# Side-chain replacements in a nanobody against ribonuclease VapC

The starting design was a nanobody modelled against the bacterial ribonuclease VapC, with CDR3 laid across helices and adjoining loops of the target, and CDR1 and the N-terminus alongside.

Target sequence: MVLVDTSSWIHFLRPDGDAAVRARVGAALQAGSARWCSLIRLELWNGAGGDREKKILRQFEKRVPELAITSEVWSEAYELARRCRAAGVTVPATGVLIDACARQHAVALEHADSDFDHIARVAPRETEREDAEGAQGEDER

Starting nanobody: QLQLVESGGGLVQAGGSMRLSCAASRNFVMFIMGWHRQAPGKQRELVAKIFEGSTDYADSVKGRFTISRDNTKNTVYLQMNSLKVEDTAVYYCAASSFVFITTYWGQGTQVTVSS

A model of the two together, with the target as the first chain:
């Protein structure tokens, strides 16, 4: 299972999005492994200007399971934000919350935003280990 | 539906200044906001665009025009200085979803620069 961040959804929803990102998101959707959270849905809804875009989002809402932003996700986000600040890493609170959501649900994070790479350097994700070898290209401990 | 309404156009002498406004019917946080213009007998062209803090301008207006936004008023502005007769056109406000491909257009406002 993979939590698909807003940055990757944007690439997938746009025909001119990055081909590699589109392929990864498309594969996750086809496999039934794609997930999102309420904050990601909110950000995408903010990009819907009319009935066409709303219809597209409603179709995905029927098919894509949501990972809950629980009190445990919030607690992890608070600690992750403190660790980032202590390490001099500045990232938006929304990114920290999305990252914490992936960690608490023990799923990989699909993204196209370097903020998540900065977070991972402060607090490595377990899902970026040998099980993600061919897909991530990262092998750090 | 996202609706855009331009205002502030009219007649101005060459060398003068004018400010156009575009009021949106809702927030446009996830939209690339822009101004386009169409002179008589010419194709519509991009003048300026803004997304978050990033701006971009056509070469023909760079240094003379400034795009800005006020998110609390859901309004985008085009400040036009050192106006030339060549700037005479209908100016259109545009909103392009950063998430989707759809572009929303205003009805346009006439800017006429007299010598």
């Amino acid at each position: 299972m993979v939590l698909v961040d807003t940055s990757s959804w944007i690439h997938f929803l746009r025909p001119d999005g990055d081909a590699a990102v589109r392929a990864r998101v498309g594969a996750a959707l086809q496999a039934g492994s794609a997930r999102w959270c309420s904050l990601i849905r909110l950000e995408l809804w903010n990009g819907a200007g009319g009935d066409r875009e709303k219809k597209i989002l409603r179709q995905f809402e029927k098919r894509v399971p949501e990972l809950a932003i629980t009190s445990e996700v919030w607690s992890e986000a608070y600690e992750l934000a403190r660790r980032c600040r202590a390490a001099g890493v500045t990232v938006p609170a929304t990114g920290v919350l999305i990252d914490a959501c992936a960690r608490q649900h023990a799923v990989a994070l699909e993204h196209a935003d370097s903020d998540f790479d900065h977070i991972a350097r402060v607090a490595p994700r377990e899902t970026e280990r040998e099980d993600a070898e061919g897909a991530q290209g990262e092998d750090e401990r | 539906q996202l609706q855009l309404v331009e205002s502030g156009g009219g007649l101005v002498q060459a060398g003068g200044s004018m400010r156009l406004s575009c009021a949106a019917s809702r927030n446009f946080v996830m939209f690339i906001m822009g101004w386009h213009r169409q002179a008589p007998g010419k194709q519509r062209e991009l003048v300026a665009k803004i997304f978050e803090g990033s701006t971009d301008y056509a070469d023909s207006v760079k240094g003379r025009f400034t795009i800005s936004r006020d998110n609390t008023k859901n309004t985008v502005y085009l400040q036009m200085n050192s106006l030339k007769v060549e700037d005479t056109a209908v100016y259109y406000c545009a909103a392009s979803s950063f998430v989707f491909i759809t572009t929303y257009w205003g009805q346009g406002t006439q800017v006429t620069v007299s010598s």

Binder residues 97 to 100 ran past target Ile10, Leu13 and Arg14, while CDR1 and binder Tyr104 met the glycine-rich target stretch from Asn46 to Gly50. Numbering is sequential along each chain and follows no antibody scheme. Every structure and binding verdict here came from computation, not measurement. Each mutant was made from the running best, initially the starting design, and compared with it.

## M30S

M30S, in CDR1, was strongly disfavored by the calculation. Methionine had rested against target Asn46 and Gly47, and with serine the nanobody had no reliable placement. Serine was probably too short to reach that surface.

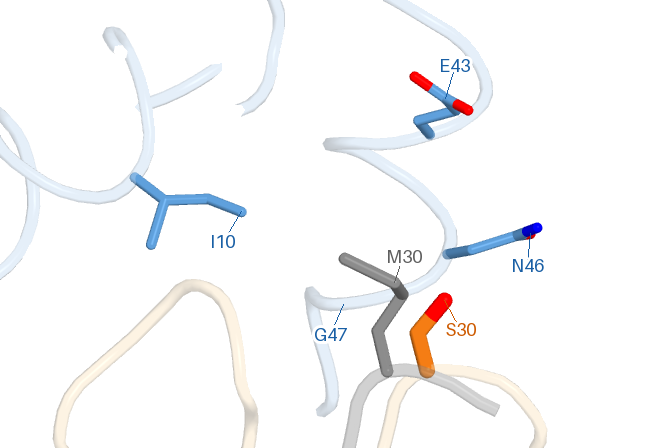
M30S near target Asn46 and Gly47, with the old side chain in gray, the new one in orange and target residues in blue. These views use one predicted model apiece and draw its polar contacts as dashes; the text goes by what most predictions agree on, which may be fewer bonds.

## M30L

The M30L mutant was predicted to bind far more weakly. Leucine kept the hydrophobic character, yet the complex could not be modelled with confidence. Its branched, shorter side chain may have fitted poorly where the slender methionine lay along target Asn46 and Gly47.

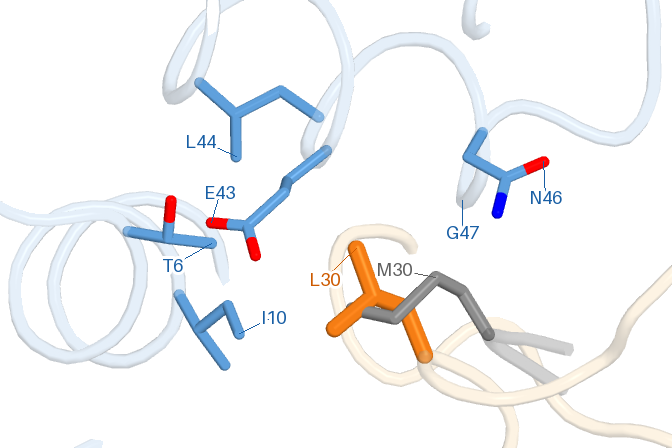
M30L with target Glu43, Leu44, Asn46 and Gly47.

## F100Q

The calculation heavily disfavored F100Q in CDR3. The ring had nestled among target Leu13, Gly47, Ala48, Glu53, Ile56 and Leu57, and the mutant had no dependable binding mode. A polar amide was presumably a poor filling for this largely hydrophobic pocket.

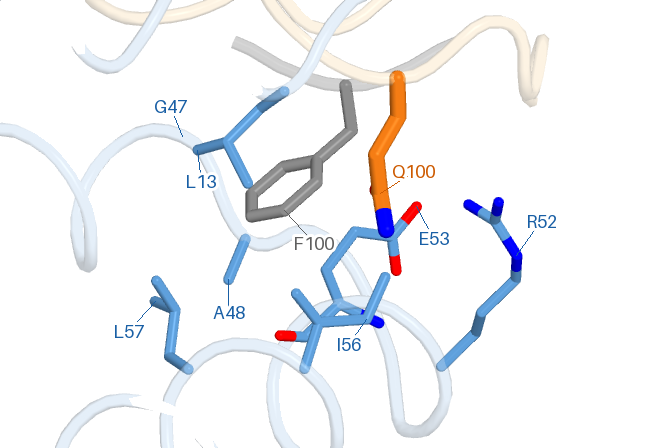
F100Q overlaid on the earlier design's pose, among target Leu13, Glu53, Ile56 and Leu57.

## F31I

F31I, in CDR1, was predicted to bind much more weakly. Phenylalanine had covered target Gly47 and Gly49, and isoleucine left the docking uncertain. Glycines leave the backbone exposed, and a flat ring probably covered it better than a β-branched side chain could.

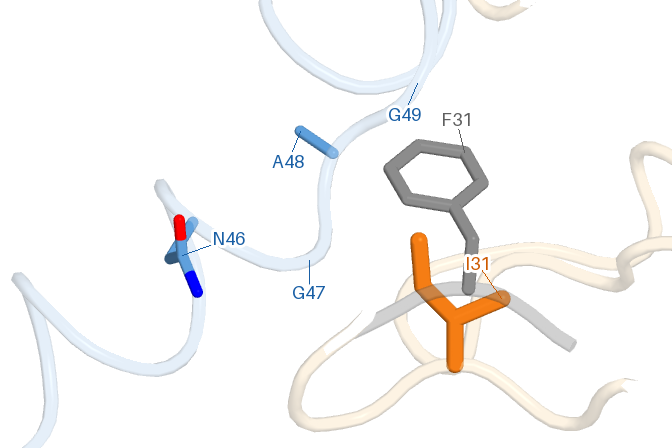
F31I beside the target stretch from Asn46 to Gly49.

## Y104R

Y104R, at the end of CDR3, was disfavored by a wide margin. Tyrosine had leaned on target Gly49 and hydrogen-bonded to the Gly50 backbone and to Glu53. Arginine could in principle pair with that glutamate, but no convincing complex emerged, suggesting that charge was no substitute for the ring.

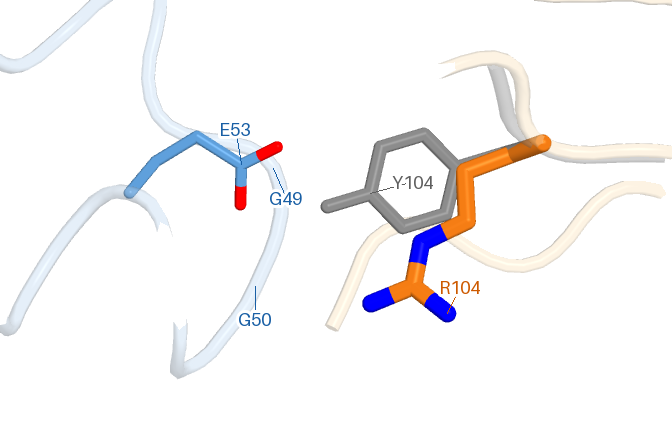
Y104R superimposed on the earlier design's pose, with target Gly49, Gly50 and Glu53.

## S96E

The S96E mutant was predicted to bind more tightly and became the running best. This CDR3 serine had made no steady contact with the target, whereas glutamate formed a salt bridge with target Arg14. The added reach and negative charge probably helped secure an arginine already hydrogen-bonded to the backbone of binder residues 97 and 98.

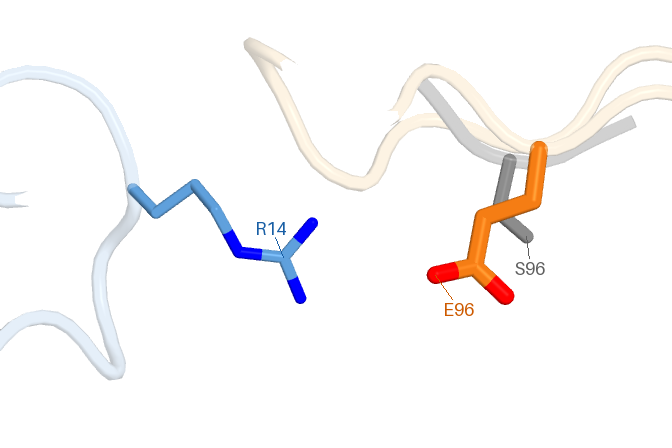
S96E and target Arg14.

## V99L

Added to the Glu96 design, V99L was strongly disfavored. The CDR3 valine had fitted against target Ile10, Leu44 and Gly47, and with leucine the model no longer settled on a trustworthy arrangement. The site seemed too snug for an extra carbon and a shifted branch point.

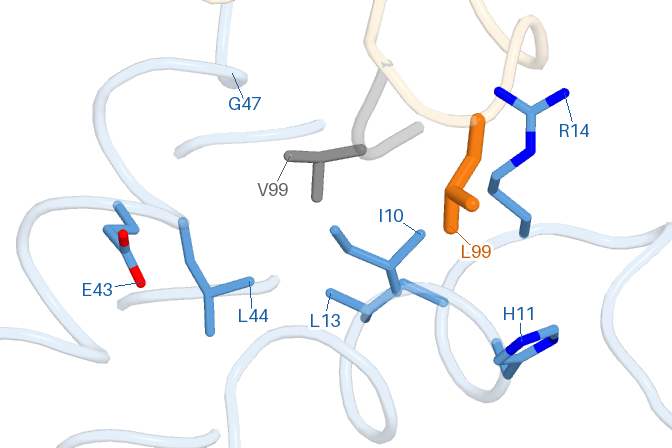
V99L placed on the earlier design's pose, near target Ile10, Leu44 and Gly47.

## R26L

With R26L in CDR1, predicted binding was far weaker. Arginine had lain against target Asn46 and hydrogen-bonded to the backbone of Asn46 and Ala48, while leucine only grazed Ala48 and Gly49. A hydrocarbon side chain cannot donate hydrogen bonds to backbone carbonyls, which likely explained the loss.

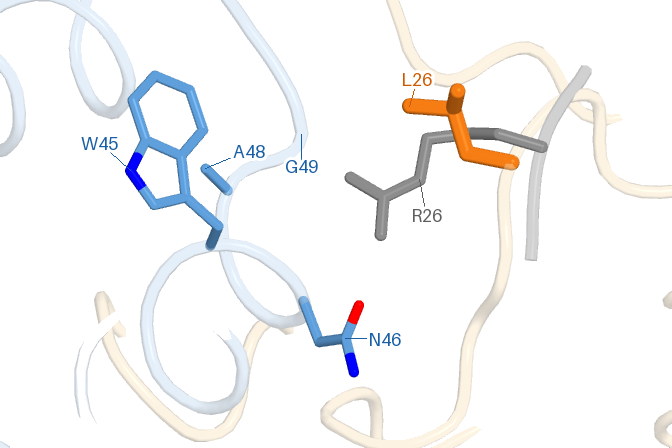
R26L with target Trp45, Asn46, Ala48 and Gly49.

## F98Y

The calculation favored F98Y, and this CDR3 replacement joined Glu96 in the running best. Both rings sat against target Ile10, and both residues hydrogen-bonded to target Arg14 through their backbone. The unchanged contacts did not explain why the added hydroxyl helped.

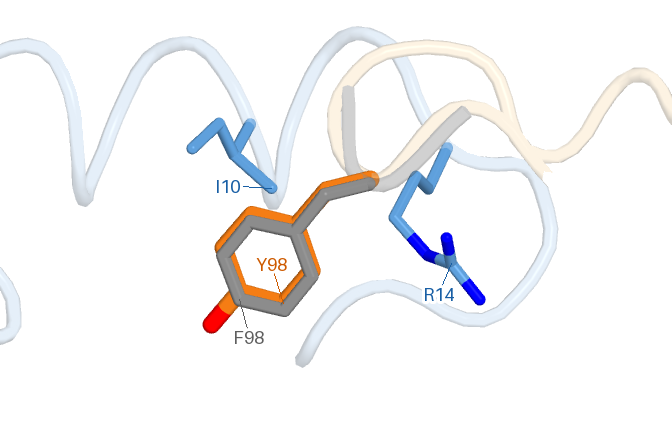
F98Y beside target Ile10 and Arg14.

## Y98E

Y98E was predicted to bind much more weakly. Without the ring on target Ile10, the nanobody could not be placed reliably. Although target Arg14 was nearby, this position apparently needed an aromatic surface more than another negative charge.

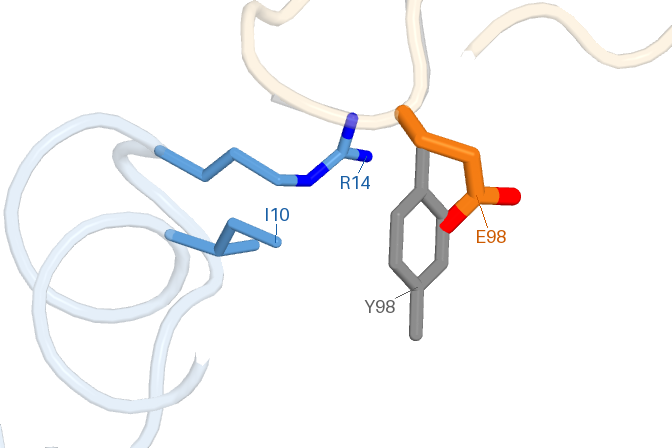
Y98E with target Ile10 and Arg14.

## M30Q

M30Q was disfavored by the calculation. Glutamine lay against target Asn46 and Gly47 just as methionine had, so its similar length may have preserved the fit while its polarity cost something. The penalty was milder than for serine or leucine, though those had been tested in the starting design.

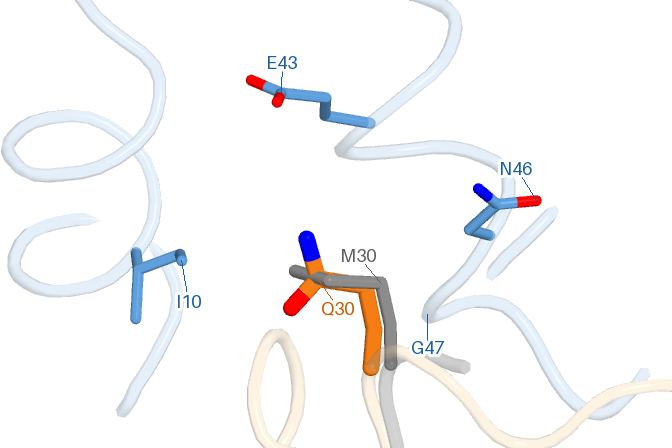
M30Q near target Ile10, Glu43, Asn46 and Gly47.

## I101G

The I101G mutant was predicted to bind more tightly, and Gly101 was carried forward with Glu96 and Tyr98. Isoleucine had pressed against target Arg14 and Pro15, whereas glycine scarcely brushed Arg14. Lost contact alone could not account for a gain. Perhaps removing the side chain eased crowding, or let CDR3 adopt a more comfortable backbone conformation.

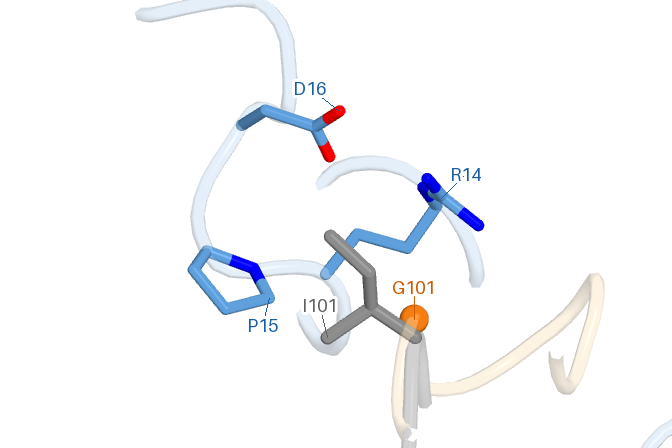
I101G beside target Arg14, Pro15 and Asp16.

## Y104K

Y104K weakened predicted binding. Lysine only skimmed target Gly49 and Gly50, giving up the tyrosine's packing there and on Glu53, along with its hydrogen bonds. As with arginine, a flexible cation seemed unable to stand in for a flat ring.

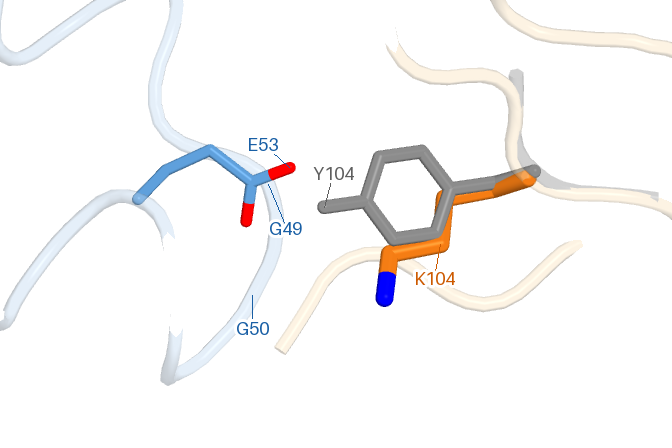
Y104K near target Gly49, Gly50 and Glu53.

## F100S

The calculation strongly disfavored F100S. Serine touched and hydrogen-bonded to target Glu53 but left the rest of the phenylalanine's pocket vacant, and binder Thr102 lost its own bond to Glu53. In CDR1, Arg26 and Asn27 gained hydrogen bonds to target Asn46, and Met30 gained contact with target Gly47. These additions apparently could not repay the lost hydrophobic burial.

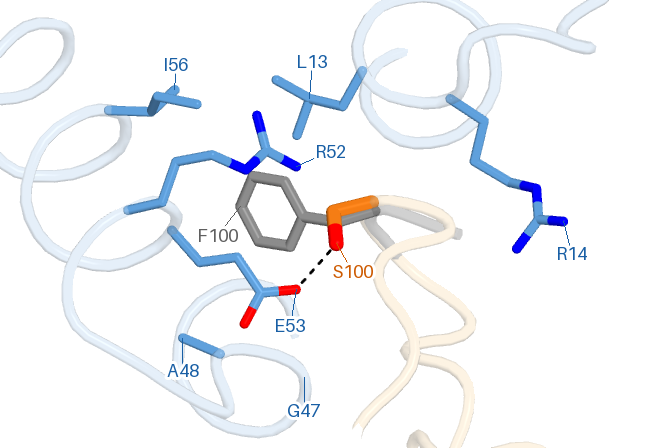
F100S among target Leu13, Gly47, Ala48, Glu53 and Ile56.

## G101Y

The G101Y mutant was predicted to bind more weakly. Tyrosine restored the packing against target Arg14 and Pro15 that glycine lacked, and binder Met30 picked up target Gly47. As with isoleucine, bulk here seemed to cost more than its contacts returned.

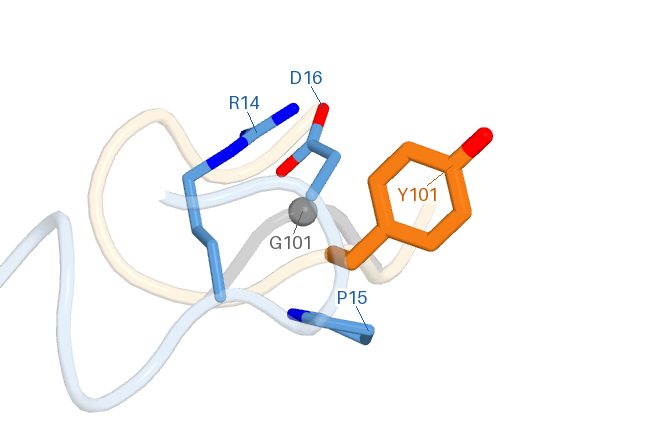
G101Y with target Arg14, Pro15 and Asp16.

## Y104F

Y104F left predicted binding essentially unchanged, and the running best kept its tyrosine. Phenylalanine still covered target Gly49 and Gly50 but lost the hydrogen bonds and the contact with Glu53, against which binder Thr102 now packed. Taken with the arginine and lysine mutants, this suggested that the ring mattered more than the hydroxyl.

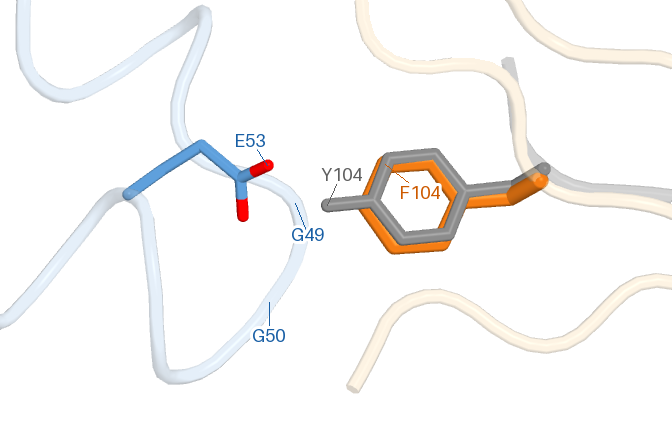
Y104F beside target Gly49, Gly50 and Glu53.

## G101V

G101V was disfavored by the calculation. Valine leaned on target Arg14 and Pro15, where glycine had hardly made contact, and binder Met30 again reached target Gly47. Since isoleucine, tyrosine and valine all trailed glycine, the position probably rewarded small size or backbone freedom.

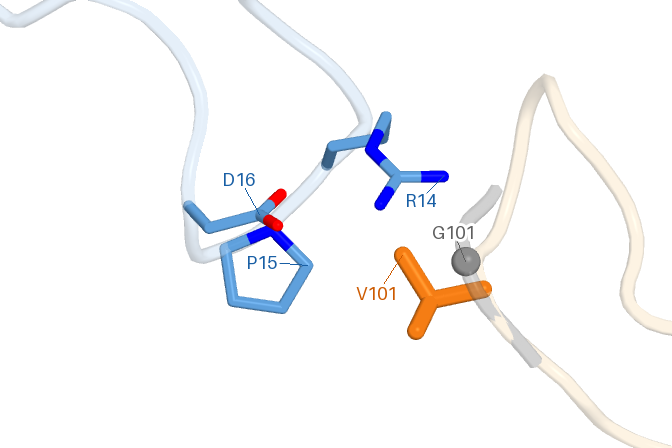
G101V near target Arg14, Pro15 and Asp16.

## The design with S96E, F98Y and I101G

The best design overall carried S96E, F98Y and I101G, all in CDR3. It was predicted to bind far more tightly than the starting nanobody, with a confidently modelled interface.

Final nanobody: QLQLVESGGGLVQAGGSMRLSCAASRNFVMFIMGWHRQAPGKQRELVAKIFEGSTDYADSVKGRFTISRDNTKNTVYLQMNSLKVEDTAVYYCAAESYVFGTTYWGQGTQVTVSS

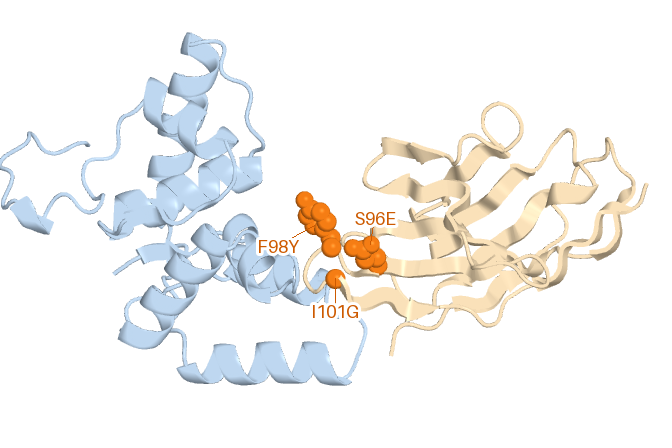
The whole final complex, with VapC in pale blue, the nanobody in pale orange and the side chains that differ from the start as orange spheres.

Against this target, the predictions favored a hydrophobic centre in the binder: Phe100 in the pocket lined by target Leu13, Ile56 and Leu57, a compact Val99, and an aromatic residue at 98, preferably tyrosine, on target Ile10. Along the target's glycine-rich stretch they favored flat rings at binder positions 31 and 104 (tyrosine or phenylalanine at the latter), a slender Met30, and Arg26 to hydrogen-bond the backbone. Around target Arg14 they favored binder Glu96 for a salt bridge and glycine at 101.

The binder replacements they argued against were polar residues at 100, leucine at 99 or 26, isoleucine at 31, short, branched or polar substitutes for Met30, and bulk at 101. A new charge was favored where it recruited an idle position, but disfavored where it displaced a packed ring at 98 or 104, even with an opposite charge close by.